# Tuning a minibinder against MT3158, swap by swap

The target was MT3158, an uncharacterized protein from Mycobacterium tuberculosis: MVRETRVRVARVYEDIDPDDGQRVLVDRIWPHGIRKDDQRVGIWCKDVAPSKELREWYHHQPERFDEFASRYQEELHDSAALAELRKLTGRSVVTPVTATRHVARSHAAVLAQLLNGR

The starting design was a 66-residue minibinder: NEEEQEKEDEELAEDLAMVLEDMFKEDPEAILQYEKFRENYKVIYPPEVMELVDKKYEELLKKYLQ

Structure prediction before any mutation:
């Protein structure tokens, strides 16, 4: 039996897809132009975001994505925030959302693969 | 403790200033919309952070409007 695993990630500004399950904002900083009560955010899990140093190193340099993904996964080793996010996946589909324009080369895409590829 | 809170406030203000700077790079007229930016964020972040952001905004103004 082959289990199909879909990597679910979305930009926070996109309309809610019924298949999103629990949307989780994974940015450290609240998205510009999003009201506090906007339901597209779901849960704000800011502590899972990459460190300030890693964000600054990666900023606007998508060619570095493979190294970024490796370094971000090292930061997530023993992360309590990631552990809480994994608990959510036991109860529902979880979709990381981000304000980042290049979603496929973002920390949210790394998280989605970690959460869905288990 | 108050020392850790002040450090966290400064780090948050630095992150918000990076958002501002990215907005200025994409749309130089965004600098004229700071009041709208501030109104959106003041309901999320405490006044102590927003006062620090005000200072960083003034620094960005000098940097980009010399």

The site on the target included a loop running from Arg28 to Lys36, a helical stretch carrying Lys52, Arg55 and Glu56, and outlying residues such as Trp44, His59, His60 and Arg101. All structures and binding effects described here were computed rather than measured.

Each variant was built on, and compared with, the best design so far, called the current lead.

## Variant 1: N40Q

Asn40 sat in the binder's second helix, with no contacts to assign because the starting design had no reliable docked position. The N40Q variant was predicted to bind more tightly, and it became the current lead.

Gln40 rested against the target's His32 and hydrogen-bonded to it and to the backbone of Pro31, Gly33 and Ile34. One extra methylene probably brought the amide within reach of that loop.

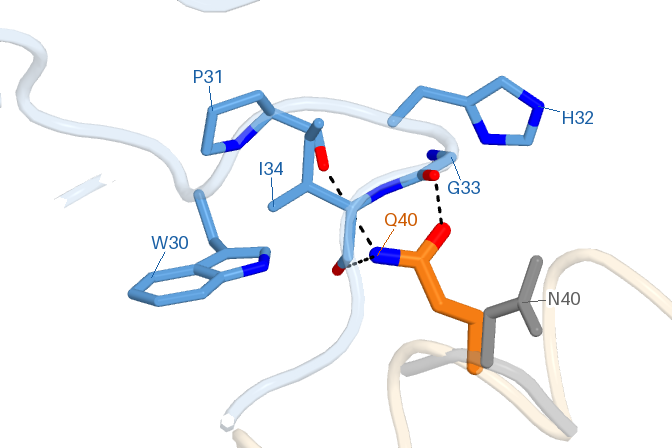
N40Q, with the old side chain in gray, the new one in orange and target residues Trp30 to Ile34 in blue. Each close-up shows one of several predicted models, with close polar atoms joined by dashes; the discussion ignores those that don't recur across predictions.

## Variant 2: E10R+V19I+Q40H

In the binder's first helix, Glu10 had no lasting target contact and Val19 grazed the target's Ile29, while Gln40 held the loop. This variant was expected to bind about the same, so the lead stayed.

Ile19 packed against Ile29. His40 lay along the target's His32 to Ile34 but hydrogen-bonded only to the Pro31 backbone. Added packing may have offset lost hydrogen bonds.

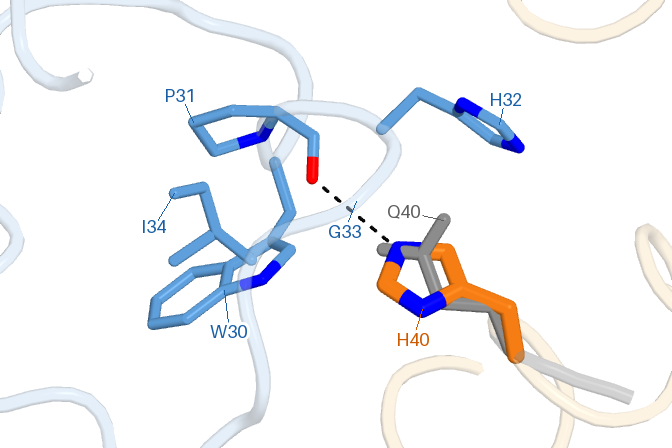
Q40H beside target residues Trp30 to Ile34.

## Variant 3: E14Q+I44M

The binder's Glu14, in the first helix, formed a salt bridge with the target's Lys52 but lay near the like-charged Glu56. Ile44, in the second helix, leaned on the target's Trp30 and Trp44.

The pair was likely a wash for predicted binding and was not kept. The variant could not be placed reliably, so contacts offered no explanation.

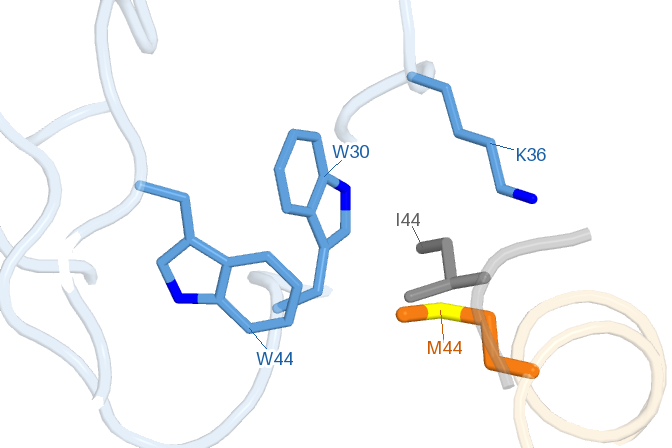
I44M with the target's Trp30, Lys36 and Trp44.

## Variant 4: L12D+E14D

Leu12, in the binder's first helix, only brushed the target's Ile29, and Glu14 still sat near the target's Lys52 and Glu56. With these swaps, modelled binding was tighter, and both joined the lead.

Asp12 made a salt bridge with the target's Arg28. The shorter Asp14 only skimmed Lys52 and no longer approached Glu56. The new charge pair, reduced repulsion or both could have helped.

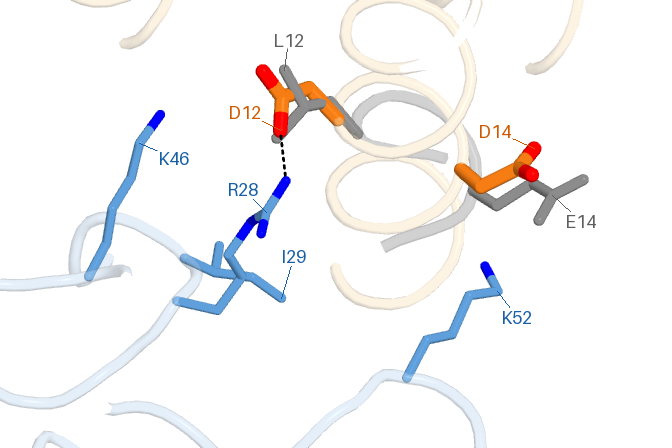
L12D and E14D with the target's Arg28, Ile29, Lys46 and Lys52.

## Variant 5: D14W+M18E

Asp14 and Met18, a turn apart on the binder's first helix, each lightly touched the target's Lys52. Introducing D14W+M18E decreased predicted affinity, and the swaps were dropped.

No dependable pose emerged. Tryptophan may have been too bulky, or Glu18 may have repelled the target's Glu56, but both ideas were guesses.

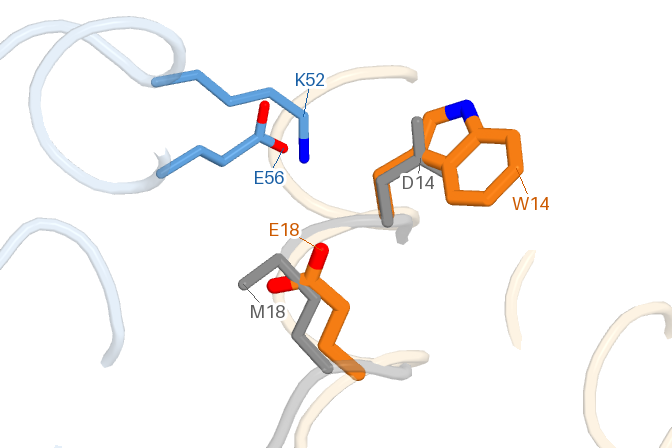
D14W and M18E near the target's Lys52 and Glu56.

## Variant 6: D15F+M18N+Y45T

The binder's Asp15 paired with the target's Arg55 and rested on Ile29, while Met18 grazed the target's Lys52. Tyr45, in a binder loop, lay against the target's Trp30 and Trp44 and hydrogen-bonded to the Trp30 backbone.

This variant was predicted to bind far less tightly than the current lead and was discarded. It had no reliable pose, plausibly because a salt bridge and an aromatic anchor were removed together.

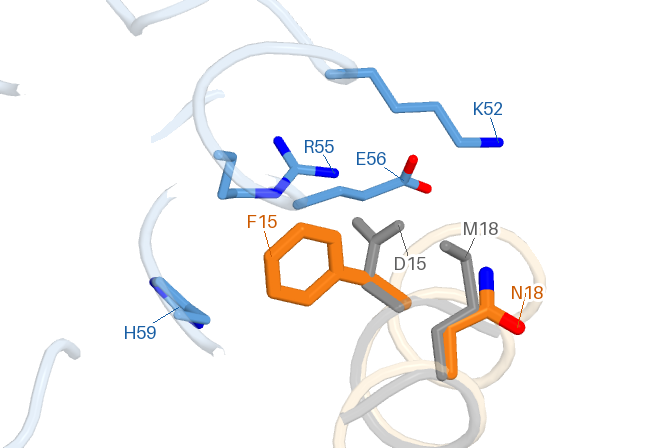
D15F and M18N, with the old binder laid onto the new pose, near the target's Lys52, Arg55, Glu56 and His59.

## Variant 7: L16I+Q40F+E51D

The binder's Leu16 scarcely reached the target's Ile29, and Gln40 hydrogen-bonded to the target's His32 and the backbone of Gly33 and Ile34. Glu51, in the binder's third helix, had no regular partner. The prediction was for far better binding, and all three swaps entered the lead.

Phe40 packed along the target loop from Trp30 to Ile34, and Ile16 settled against Ile29. The binder's Glu11 also gained salt bridges to the target's Arg28 and Arg55. Broad aromatic contact seemed to outweigh the lost hydrogen bonds, though no swap was tested alone.

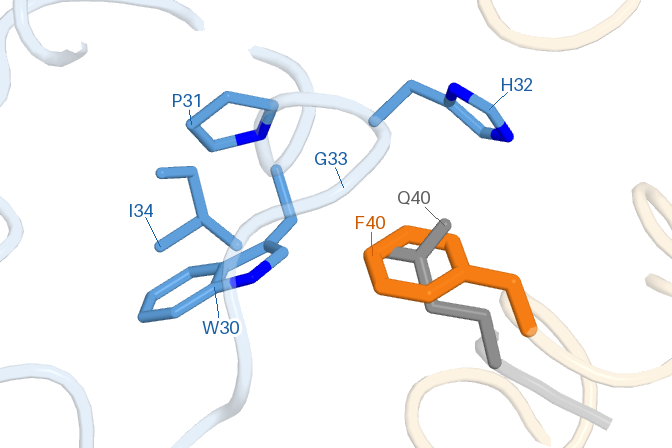
Q40F beside target residues Trp30 to Ile34.

## Variant 8: F37Y

Phe37, in the binder's second helix, lay against the target's His32. F37Y was a large setback for predicted binding, so phenylalanine stayed.

Tyr37 still touched His32, but the binder's Tyr41 lost its hydrogen bonds to the backbone of the target's Trp30 and His32. Accommodating the added hydroxyl may have displaced this neighbour.

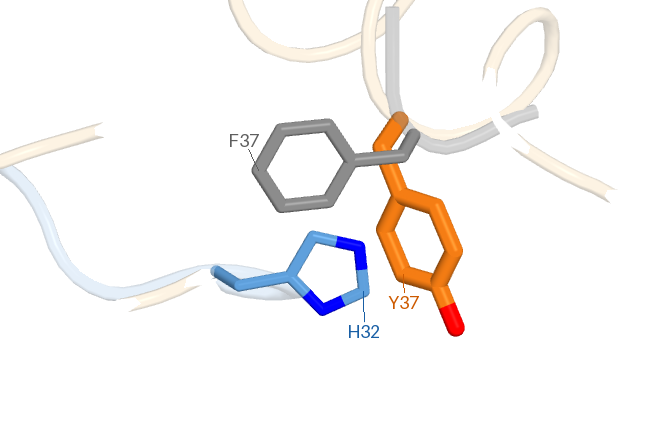
F37Y next to the target's His32.

## Variant 9: D14E+F40N+D51E

These swaps restored three starting residues. In the current lead, Asp14 formed a salt bridge with the target's Lys52, Phe40 covered the target loop, and Asp51 made no lasting contact. The variant bound far more loosely in the model and was set aside.

Asn40 only grazed the target's Gly33 and Ile34, while Glu14 kept the salt bridge but again approached the target's Glu56. Lost loop packing was a likely cause, perhaps compounded by repulsion and the loss of salt bridges from the binder's Glu11.

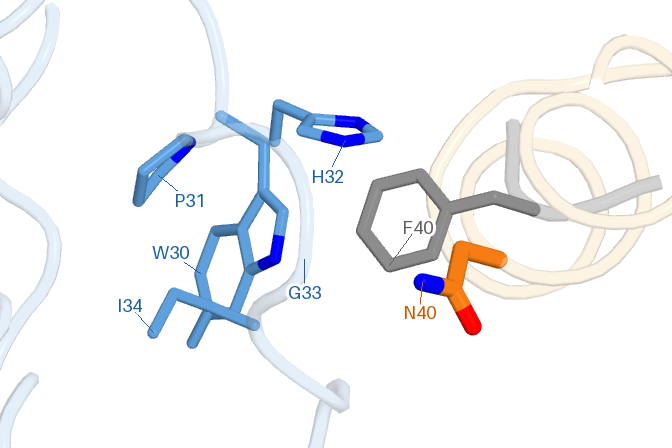
F40N beside target residues Trp30 to Ile34.

## Variant 10: F24I+M50L

Neither Phe24 in the binder's first helix nor Met50 in its third consistently touched the target. Introducing F24I+M50L slightly increased predicted affinity, and both swaps were carried forward.

The new residues also stayed off the interface. The binder's Asp12 and Tyr41 gained packing against the target's Ile29, suggesting a subtle shift, but direct contacts did not explain the gain.

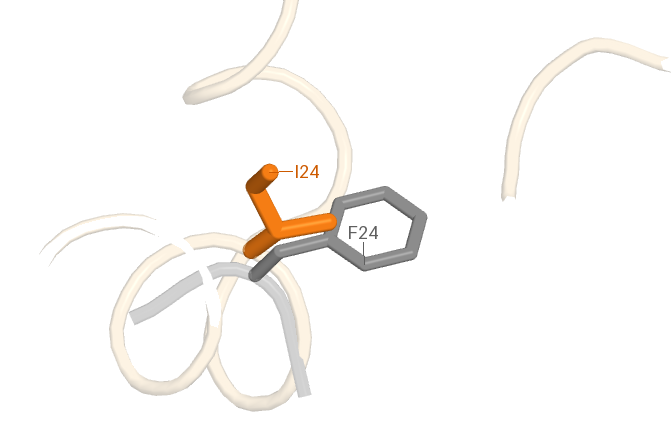
F24I, with no target residue close enough to be drawn.

## Variant 11: I44L+Y45W

The binder's Ile44 leaned on the target's Trp30, while Tyr45 hydrogen-bonded to that residue's backbone and touched the target's Ile29. This variant was computed to bind far less tightly, leaving the lead unchanged.

Leu44 reached the target's Trp30 and Lys36. Trp45 kept the Ile29 contact but lost the hydrogen bond, and the binder's Phe40 slipped off Trp30. The missing bond or the altered shapes could have been responsible.

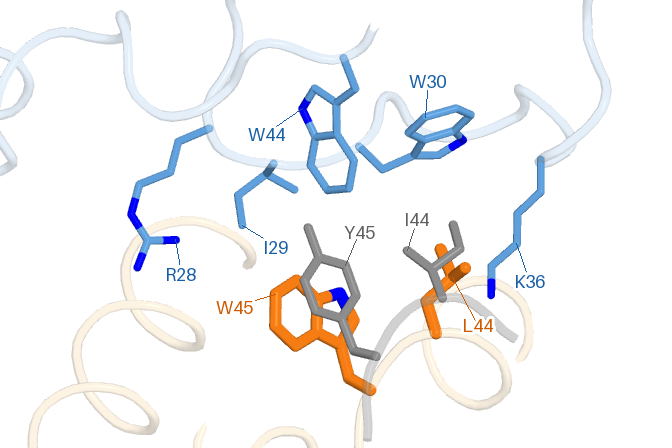
I44L and Y45W with the target's Ile29, Trp30, Lys36 and Trp44.

## Variant 12: I44W

Here the only residue changed was the binder's Ile44, which rested on the target's Trp30. The variant was expected to bind far worse and was not kept.

The new tryptophan contacted the target's Trp30 and Lys36, but the binder's Tyr45 lost its hydrogen bond to the Trp30 backbone. The larger ring probably pushed its neighbour out of alignment.

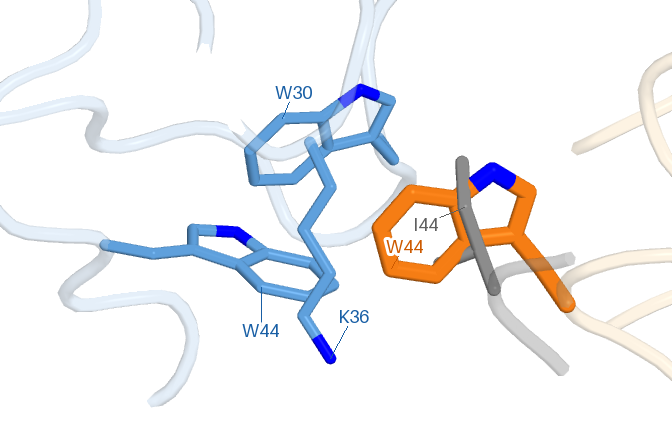
The binder's I44W swap with the target's Trp30, Lys36 and Trp44.

## Variant 13: D15I+V43Q

Asp15, in the binder's first helix, formed salt bridges with the target's Arg28 and Arg55 and touched Ile29. Val43, in the second helix, skimmed the target's Lys36. The pair was a setback for predicted binding and was dropped.

Ile15 packed against the same residues as aspartate had, and the Gln43 backbone hydrogen-bonded to Lys36. Nonpolar contact was probably a poor substitute for a negative charge between arginines.

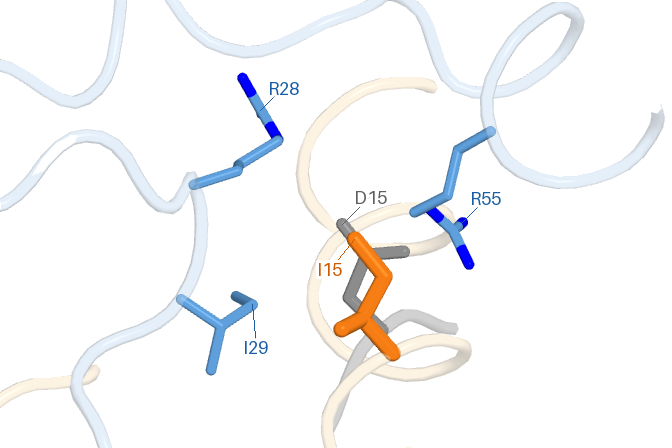
D15I with the target's Arg28, Ile29 and Arg55.

## Variant 14: Y45F

The binder's Tyr45 lay against the target's Ile29 and hydrogen-bonded to the Trp30 backbone. With Y45F, modelled binding was far looser, so tyrosine stayed.

Phe45 preserved the Ile29 packing but had no hydroxyl to offer. Since nothing else was swapped, this was the clearest sign that the hydrogen bond mattered.

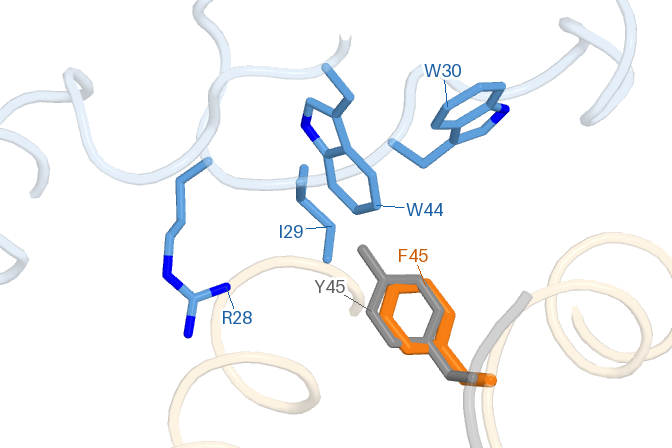
Y45F with the target's Arg28, Ile29, Trp30 and Trp44.

## Variant 15: D15W+F40G+V43Q

The binder's Asp15 paired with the target's Arg28 and Arg55, Phe40 covered the target loop, and Val43 brushed the target's Lys36. Introducing these swaps sharply decreased predicted affinity, and none was kept.

Trp15 spread over the target's Arg28, Ile29, Pro50 to Lys52 and Arg55, and Gln43 packed against Lys36, but Gly40 hardly reached the target's His32. The added surface apparently could not repay the lost charge and ring. Glycine may also have weakened the helix.

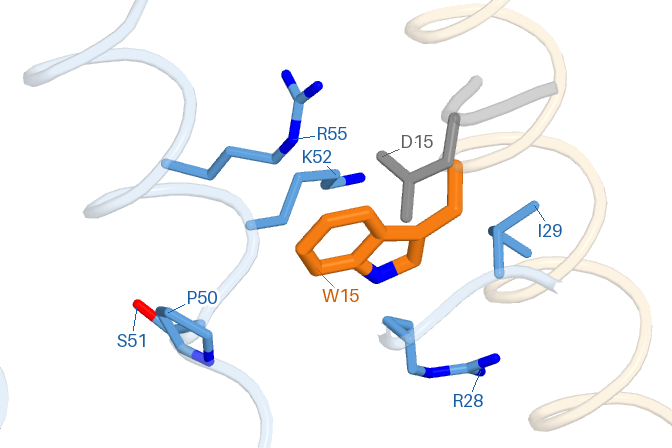
D15W with the target's Arg28, Ile29, Pro50, Ser51, Lys52 and Arg55.

## Variant 16: M18A

In the current lead, Met18 rested against the target's His59. The M18A variant was predicted to bind less tightly, so methionine stayed.

Ala18 made no lasting contact, and the binder's Asp22 lost its hydrogen bond to the target's His60. Alanine was probably too short to support this edge of the interface.

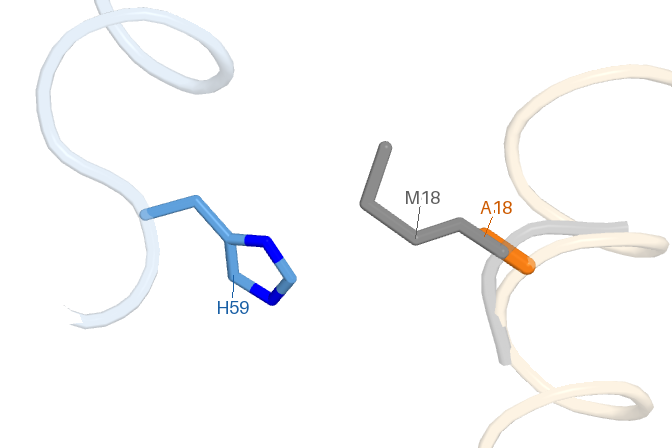
M18A near the target's His59.

## Variant 17: V19I+E59G

The binder's Val19 now grazed the target's His32, while Glu59, in the binder's third helix, had no regular partner. The variant was expected to bind slightly better and became the lead.

Ile19 packed against the target's Ile29, and Gly59 stayed off the interface. The extra packing may have helped, although V19I was never tested alone and had also appeared in the neutral variant 2.

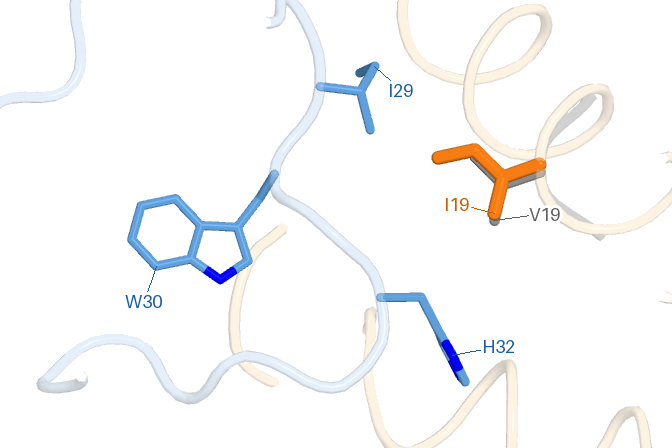
V19I with the target's Ile29, Trp30 and His32.

## The final design

Variant 17 was the best overall, with a confidently modelled interface and far better predicted binding than the start. It carried L12D+E14D+L16I+V19I+F24I+N40F+M50L+E51D+E59G.

Its sequence was: NEEEQEKEDEEDADDIAMILEDMIKEDPEAILQYEKFREFYKVIYPPEVLDLVDKKYEGLLKKYLQ

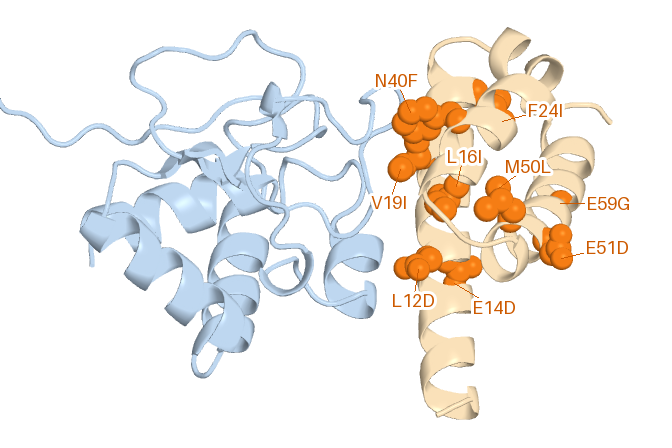
The final complex, with the target in pale blue, the binder in pale orange and side chains that differ from the start as orange spheres.

## What this target wants from a binder

The predictions favored aromatic binder residues along the target's Ile29 to Ile34 loop: Phe40 for broad packing, Phe37 against His32, and Tyr41 and Tyr45 for hydrogen bonds to the backbone. Isoleucine suited binder position 44, against the target's Trp30, and appeared to suit positions 16 and 19, against Ile29.

They also favored an acidic face on the binder's first helix. Glu11, Asp12 and Asp15 met the target's Arg28 and Arg55 patch, while the short Asp14 reached the target's Lys52 without crowding Glu56. Farther along, the binder's Met18 and Asp22 engaged the target's His59 and His60 region.

The models argued against adding a hydroxyl at binder position 37, removing one at 45, placing tryptophan at 44 or trimming 18 to alanine. Combined swaps also cautioned against losing the charge at 15 or using a small residue at 40.